Substitutions in a minibinder against a Mercenaria mercenaria kelch-motif protein

The target is the rab9 effector protein with kelch motifs-like from Mercenaria mercenaria, possibly a single domain of it.

Target sequence: MEVKGQWPAARSFHTTTGVGKRVVVMGGRGQDNNHLADFHIFDTETKEWLQPNVSGDIPEARGQHSVAVVGDQLVLYGGSSEINQEIMICQKFHGDTYVLRLADVLKGKAEPVDTNGTGS

Starting binder sequence: LRLHMELYLLPGNKGFPLYILVVTVEDDETGEEYDQVFAASFSKNTSKKEIERIKRSLLRQGREFIRRNQ

Modelled complex:
């Protein structure tokens, strides 16, 4: 396996979006049924997972949200969280919208994860 | 224009793999790849029928991209 960087945790209900030659994985629900607020970029040219270094407001953990490329921005909208595990129904629904500039995704604004055992 | 499809098997933390299916667009006449990929992910538990549905969806996105850029 020649993939470098810290891989995303197993999840469902996340989004996977192509931006340039990178793939963006946002949010979702982990195997413990807690929702995730993380953001991962896979670079299809270098075969490397990158951790984004974004500032500003971070979307609250959620799944089943929508992500689309609009102009020069990646737009995240909606989703749900706070699952009631007795009935397996999410109890919080989000109506907020967050944006991230495509330039930040394409420039490697996430610093590459430095593997302590020397990758490659 | 031509579509290429690649599958990446990416083991996740704790050994739970993520699979990422990527479609790229290449210009047959120039050999240049367009600077836009289309991607989806699925788990090891995803059925063969669902994987085929994902493949069709990505290819549709690629063909629409080609149409818009011609």
């Amino acid at each position: 396996m020649e993939v470098k960087g810290q891989w995303p945790a197993a999840r469902s209900f996340h989004t996977t979006t192509g931006v340039g030659k990178r793939v963006v994985v946002m949010g979702g629900r982990g195997q413990d049924n807690n929702h995730l607020a993380d953001f991962h970029i896979f670079d299809t040219e270098t075969k490397e997972w990158l951790q984004p270094n974004v500032s500003g407001d971070i979307p609250e953990a959620r799944g089943q949200h929508s992500v689309a490329v609009v102009g020069d921005q990646l737009v995240l909208y909606g989703g749900s969280s706070e699952i009631n595990q007795e009935i397996m129904i999410c109890q919080k629904f989000h109506g907020d919208t967050y944006v991230l500039r495509l330039a930040d995704v394409l420039k490697g604004k996430a610093e590459p994860v430095d593997t302590n055992g020397t990758g490659s | 224009l031509r579509l290429h499809m690649e599958l990446y098997l990416l083991p996740g933390n704790k050994g739970f793999p993520l699979y990422i299916l990527v479609v790229t667009v290449e210009d047959d006449e120039t050999g240049e790849e367009y600077d836009q990929v289309f991607a989806a992910s699925f788990s090891k538990n995803t059925s063969k029928k669902e994987i085929e549905r994902i493949k069709r969806s990505l290819l549709r996105q690629g063909r629409e991209f080609i149409r818009r850029n011609q």

All structures and binding effects described here, however plausible, are computed predictions and not measurements.

The first step changes the binder's leucine 9 to asparagine, leucine 10 to alanine and isoleucine 20 to leucine. Predicted binding far surpasses that of the starting design, and all three substitutions are carried forward. The binder shifts on the target. Loop position 10 gives up target Val3, Phe42 and Trp49 for Trp7, which Asn9 also grazes. Position 20, in the second strand, keeps target Trp49 and adds Phe42, while binder Tyr8 gains target Val3 and a hydrogen bond to Lys47. A smaller residue at 10 may let the strands settle against this aromatic patch, though no substitution is tested alone.

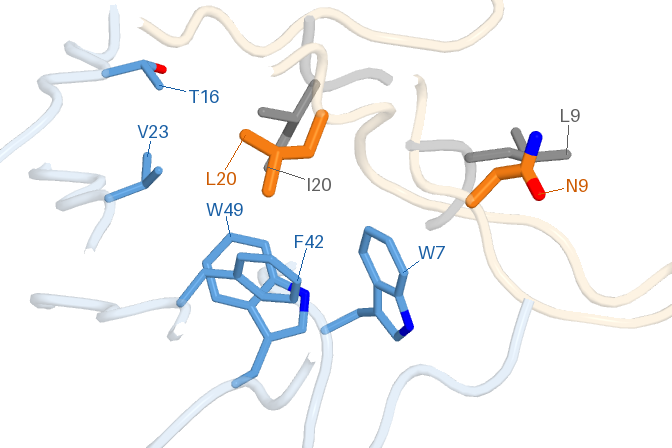
Isoleucine 20 to leucine and leucine 9 to asparagine, with old side chains gray, new ones orange and target residues, including Trp7, Phe42 and Trp49, blue. Throughout, dashed lines are the polar contacts of just the one model drawn; the text goes by what most predictions agree on, which may be fewer bonds.

Changing tyrosine 8 to phenylalanine, tyrosine 34 to glutamate and glutamine 36 to arginine leaves predicted affinity about level, so none is kept. In the first strand, Phe8 loses target Met1 and the hydrogen bond to Lys47, but still lies against Val3, Phe42 and Lys47 and adds Trp7. The ring seems to matter more than its hydroxyl. Glu34 only brushes target Lys21, as tyrosine does, and Arg36 preserves the hydrogen bond to the target's Gly18 backbone.

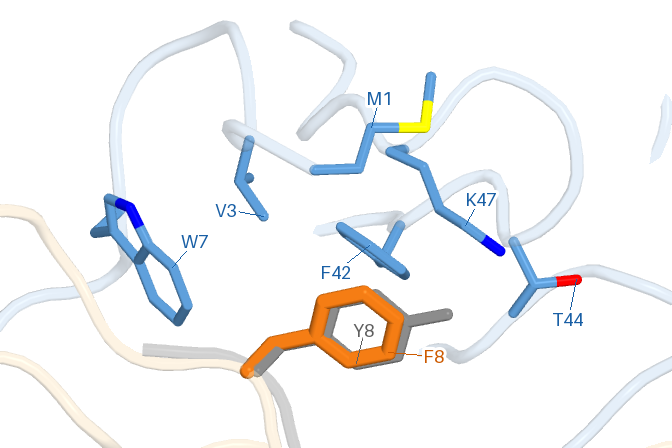
Tyrosine 8 to phenylalanine, with target Val3, Trp7, Phe42 and Lys47.

With tyrosine 8 to leucine, asparagine 9 to proline and leucine 18 to arginine, the binder is expected to bind far less tightly than the best design so far. Leu8 retains only target Phe42, and Arg18 loses leucine's contact with target Arg11. Binder Val22 leaves target Thr44, although binder Glu6 gains a salt bridge to Lys47. Losing the broad ring is a plausible cause, as is putting proline, which lacks a backbone NH, into a strand.

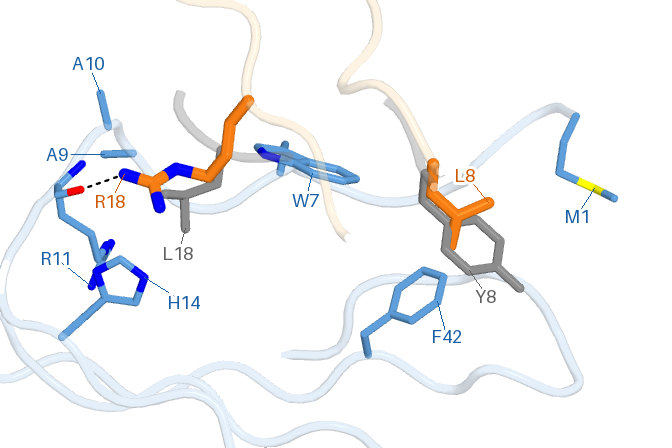
Tyrosine 8 to leucine and leucine 18 to arginine, with target Trp7, Arg11 and Phe42.

Binding by the variant with proline 11 to tyrosine, leucine 20 to methionine and valine 37 to glutamate is predicted to trail far behind. No reliable complex emerges, so only the old contacts offer clues. Leu20 rests on target Phe42 and Trp49, and Val37, in the third strand, pairs with the target's Gly20 backbone and touches Lys21 and Thr44. Glutamate favors strands less than valine does and may unsettle that pairing.

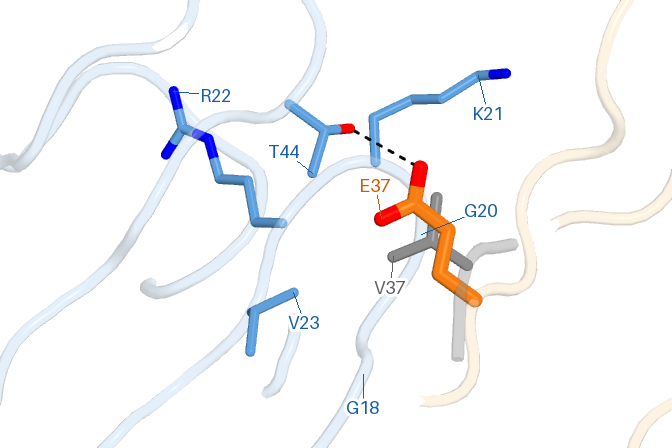
Valine 37 to glutamate, with target Gly20, Lys21 and Thr44.

Glycine 12 to alanine, threonine 24 to asparagine and glutamine 36 to arginine together give roughly unchanged predicted affinity and are not adopted. Loop position 12 stays clear of the target, Arg36 again bonds to the target's Gly18 backbone, and Asn24 makes a new hydrogen bond to target Lys21. Such a bond may earn little because it replaces bonds to water.

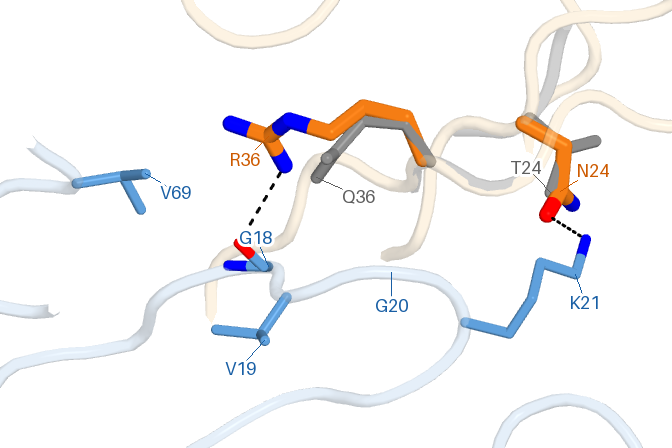
Glutamine 36 to arginine and threonine 24 to asparagine, with target Gly18, Gly20 and Lys21.

With phenylalanine 16 to tyrosine, leucine 20 to threonine and alanine 39 to tyrosine, expected binding is much weaker, and the binder cannot be placed with confidence. Phe16 has no stable target contact at this stage, so the other sites are easier to interpret. Threonine offers less nonpolar surface to target Phe42 and Trp49, and tyrosine may not fit where Ala39 meets target Val23.

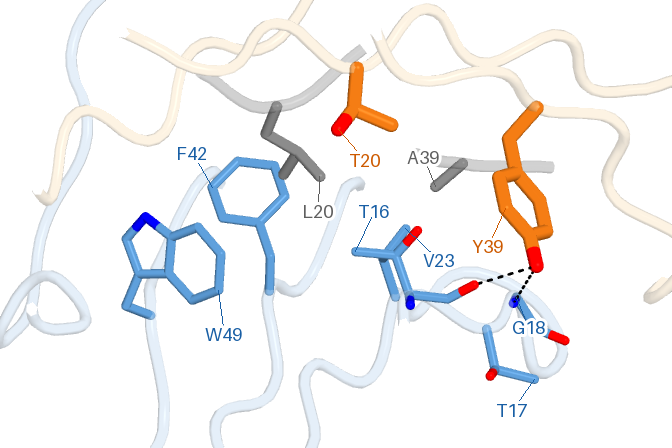
Alanine 39 to tyrosine and leucine 20 to threonine, with target Val23, Phe42 and Trp49.

The variant with proline 17 to glycine, aspartate 35 to glutamate and alanine 40 to proline falls far short of the best design so far in predicted binding. Glu35 gains a salt bridge to target Lys47, and binder Leu18 and Ala39 find new contacts. However, hydrogen bonds vanish between binder Tyr8 and target Lys47, binder Gln36 and target Gly18, and binder Ser41 and target Thr16. Pro17 and Ala40 touch the target only lightly, so backbone effects seem likely: glycine loosens a loop, and proline can distort the third strand.

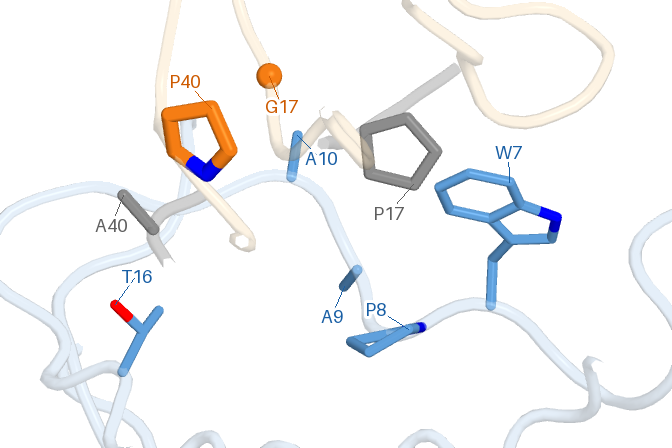
Proline 17 to glycine and alanine 40 to proline, with target Trp7, Ala10 and Thr16.

A large predicted loss in affinity follows phenylalanine 16 to tyrosine, aspartate 35 to serine and glutamine 36 to tyrosine, with no dependable bound structure. Tyrosine at 36 may crowd the target strand where glutamine bonds to Gly18, while Asp35 only skims target Gly20 and Lys21. Tyr16 has now appeared in two poor variants, but always alongside other changes.

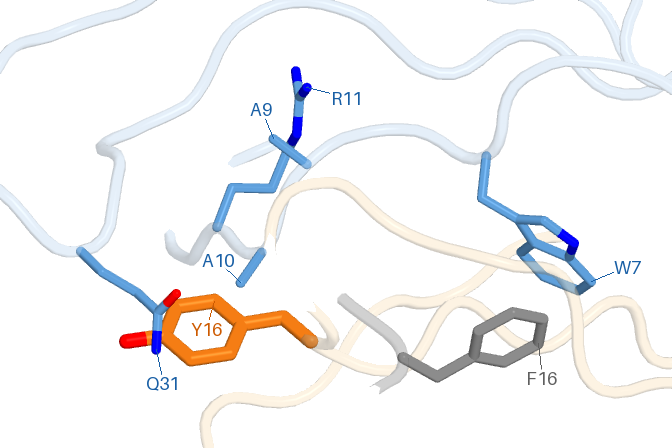
Phenylalanine 16 to tyrosine, overlaid on the earlier design's pose, with target Trp7, Ala10 and Arg11.

With alanine 10 to threonine, phenylalanine 16 to tryptophan and aspartate 35 to asparagine, the binder is expected to bind less tightly. Thr10 still meets target Trp7, Asn35 stays peripheral, and Trp16 gains target Ala10 and Gln31. Binder Tyr8 loses its hydrogen bond to target Lys47, but the phenylalanine variant loses it without evident cost, so the contacts do not readily explain the decline.

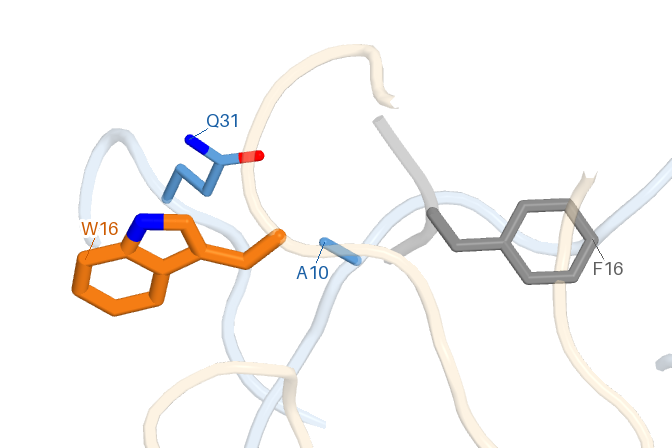
Phenylalanine 16 to tryptophan, with the old binder overlaid on the new pose, beside target Ala10 and Gln31.

Predicted binding by the variant with asparagine 9 to leucine and leucine 18 to glycine surpasses that of the best design so far, and both are kept. Leu9, the starting residue restored, just grazes target Trp7. Gly18 gives up target Arg11, and binder Val22 leaves target Thr44. The telling change is nearby, where binder Phe16 now nestles against target Pro8, His14 and Val25. Glycine's small size and flexibility may let the loop deliver the ring there, and leucine may also steady the first strand.

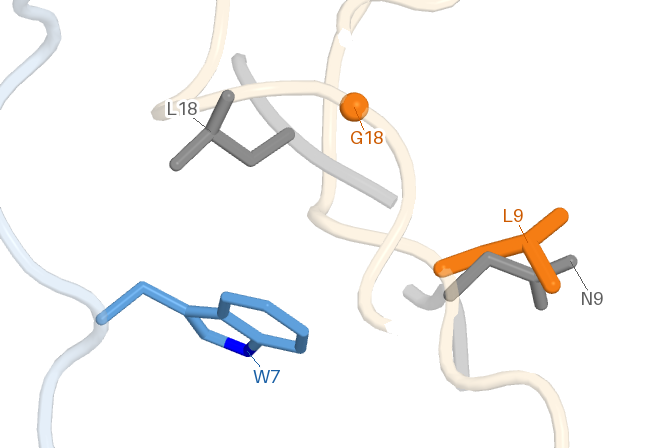
Leucine 18 to glycine and asparagine 9 to leucine, with the old binder overlaid on the new pose, beside target Trp7.

Proline 11 to leucine, leucine 20 to proline and tyrosine 34 to methionine bring a steep drop in predicted affinity and no credible placement. Pro11 now lies against target Trp7, and proline stacks well on aromatic rings. Proline at 20 probably both disrupts the second strand and withdraws leucine from target Phe42 and Trp49. Tyr34 has little contact to lose.

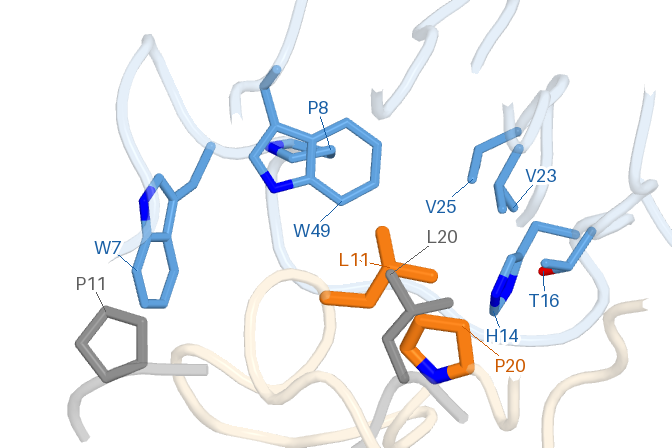
Leucine 20 to proline and proline 11 to leucine, with target Trp7, Val23 and Trp49.

With glycine 15 to proline, threonine 24 to asparagine and tyrosine 34 to glutamate, binding is expected to be far weaker, and the bound structure is uncertain. Neither Gly15 nor Thr24 steadily touches the target. Asn24 and Glu34 each appear earlier in neutral variants, so suspicion falls on Pro15, which could deny the loop the shape that positions binder Phe16.

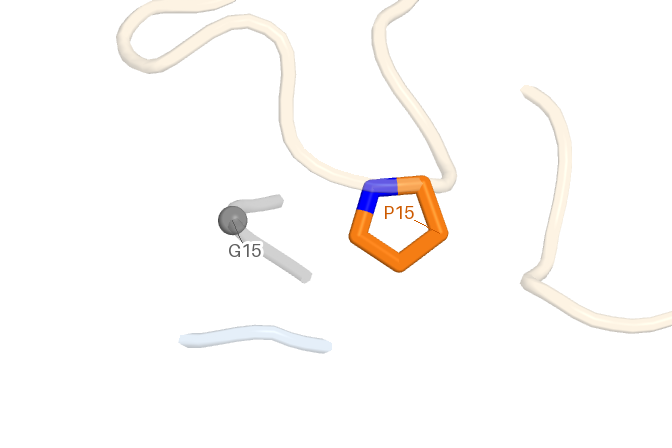
Glycine 15 to proline, overlaid on the earlier design's pose, with no target residue near enough to draw.

The variant with tyrosine 8 to glutamine, leucine 9 to isoleucine and serine 41 to asparagine trails badly in predicted binding and yields no trustworthy complex. Ile9 is a mild change at a marginal contact. Glutamine, though, removes the ring that spans target Met1, Val3, Trp7, Phe42 and Lys47, and asparagine may be too long to reproduce Ser41's hydrogen bonds to target His14 and Thr16.

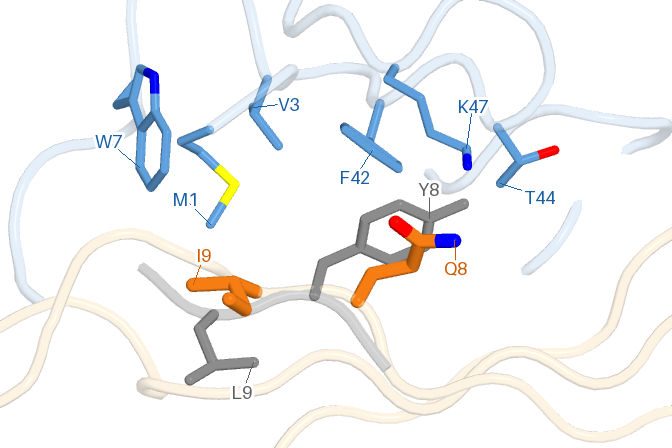
Tyrosine 8 to glutamine and leucine 9 to isoleucine, with target Val3, Trp7, Phe42 and Lys47.

Tyrosine 8 to phenylalanine, tyrosine 34 to glutamate and glutamine 36 to glycine produce a predicted affinity gain, and all three are carried forward. Phe8 keeps target Val3, Trp7, Phe42 and Lys47, while Glu34 stays peripheral. Gly36 trades a side-chain bond to target Gly18 for backbone pairing with target Gly20. Binder Leu20, Val22 and Thr24 gain target Trp7, Val23 and Thr44 respectively, though binder Asp35 loses a bond to the target's Lys21 backbone. The same changes at 8 and 34 are neutral alongside Arg36, which suggests glycine allows a closer fit, but positions 9 and 18 also differ between those steps.

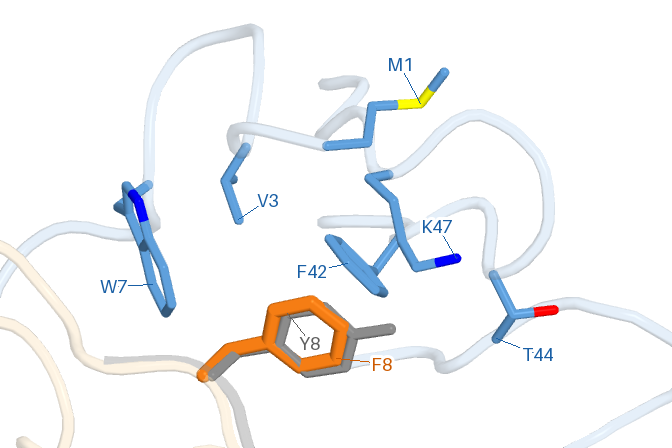
Tyrosine 8 to phenylalanine, with target Met1, Val3, Trp7, Phe42 and Lys47.

With leucine 9 to glutamate, glutamate 33 to tyrosine and alanine 39 to arginine, the binder is expected to bind much less tightly and has no well-defined position. Leu9 has only a glancing contact with target Trp7. Tyrosine would relieve the like-charge pairing of loop residue Glu33 with target Glu45, but risks its hydrogen bond to target Thr44. Arginine at 39, like tyrosine earlier, is probably too bulky against target Val23.

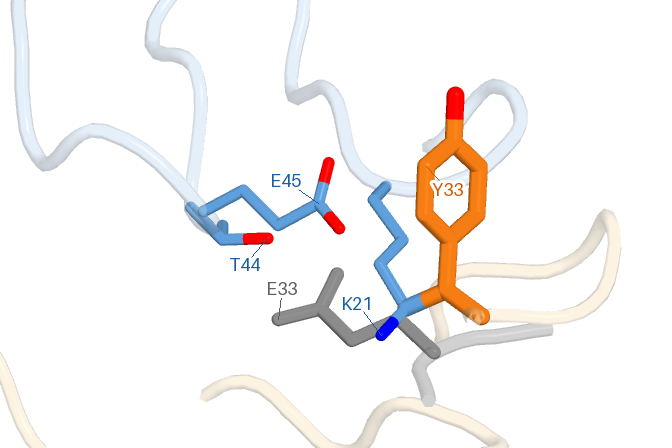
Glutamate 33 to tyrosine, with target Lys21, Thr44 and Glu45.

Predicted binding by the variant with phenylalanine 8 to tyrosine, proline 11 to leucine and aspartate 35 to tyrosine lags far behind, again without a reliable complex. Tyr8 serves well in earlier designs, so the likelier causes are removing Pro11 from target Trp7 and putting a bulky ring where Asp35 lies against target Lys21.

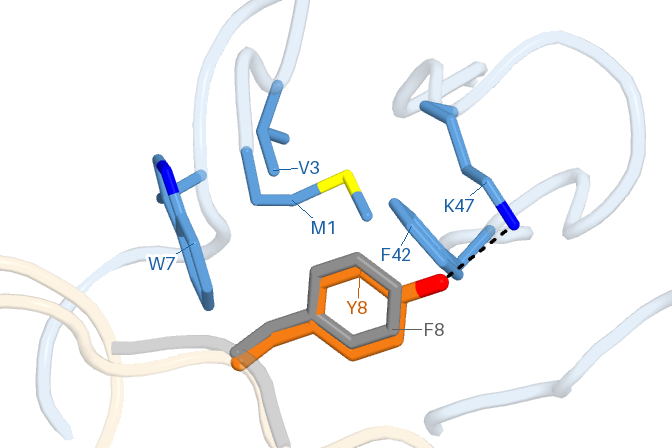
Phenylalanine 8 to tyrosine, with target Val3, Trp7, Phe42 and Lys47.

Phenylalanine 16 to leucine and aspartate 35 to tryptophan give a large predicted affinity loss. Leu16 keeps target Pro8, Arg11, His14 and Val25, swaps Trp7 for Trp49 and adds a backbone bond to Pro8. Trp35 loses target Lys21, binder Pro17 leaves target His14, and binder Thr24 leaves target Thr44. A flat ring may fill the site at 16 better, or tryptophan may disturb the loop at 35; the contacts do not settle which.

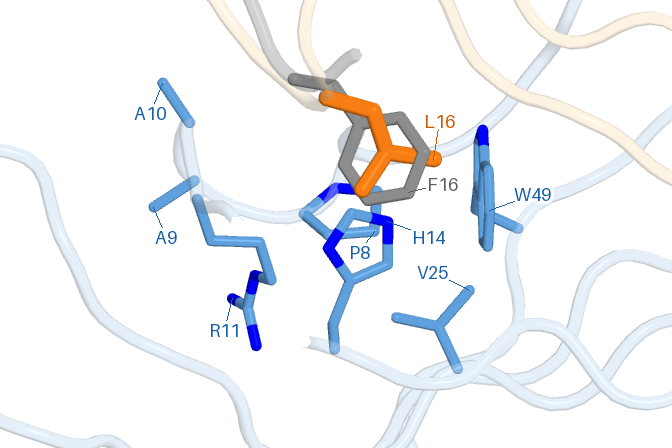
Phenylalanine 16 to leucine, with target Pro8, Arg11, His14, Val25 and Trp49.

The best design overall has a confidently modelled interface and is predicted to bind far better than the start. It carries tyrosine 8 to phenylalanine, leucine 10 to alanine, leucine 18 to glycine, isoleucine 20 to leucine, tyrosine 34 to glutamate and glutamine 36 to glycine.

Final binder sequence: LRLHMELFLAPGNKGFPGYLLVVTVEDDETGEEEDGVFAASFSKNTSKKEIERIKRSLLRQGREFIRRNQ

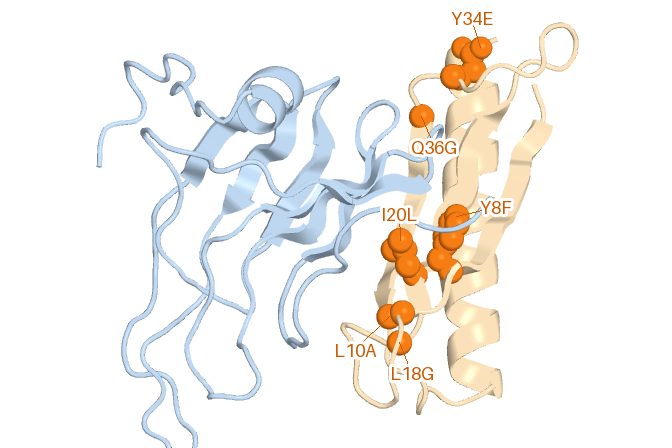
The whole final complex, with the target pale blue, the binder pale orange and side chains that differ from the start as orange spheres.

For this target, the predictions favor nonpolar coverage of its Trp7, Phe42 and Trp49, supplied by an aromatic ring at binder position 8, alanine at 10, proline at 11 and leucine at 20. They favor phenylalanine at 16, against target Pro8, His14 and Val25, in a loop with glycine at 15 and 18. Along the binder's third strand, they favor compact residues: Gly36 pairing with target Gly20, Val37 against target Lys21 and Thr44, Ala39 against target Val23, and Ser41 bonding to target His14 and Thr16.

The predictions argue against proline in the strands, losing the ring at 8, and bulky residues at 35 or 39. New salt bridges to target Lys47 do not rescue the variants that form them. Because every step combines substitutions, each preference for a single position remains an inference.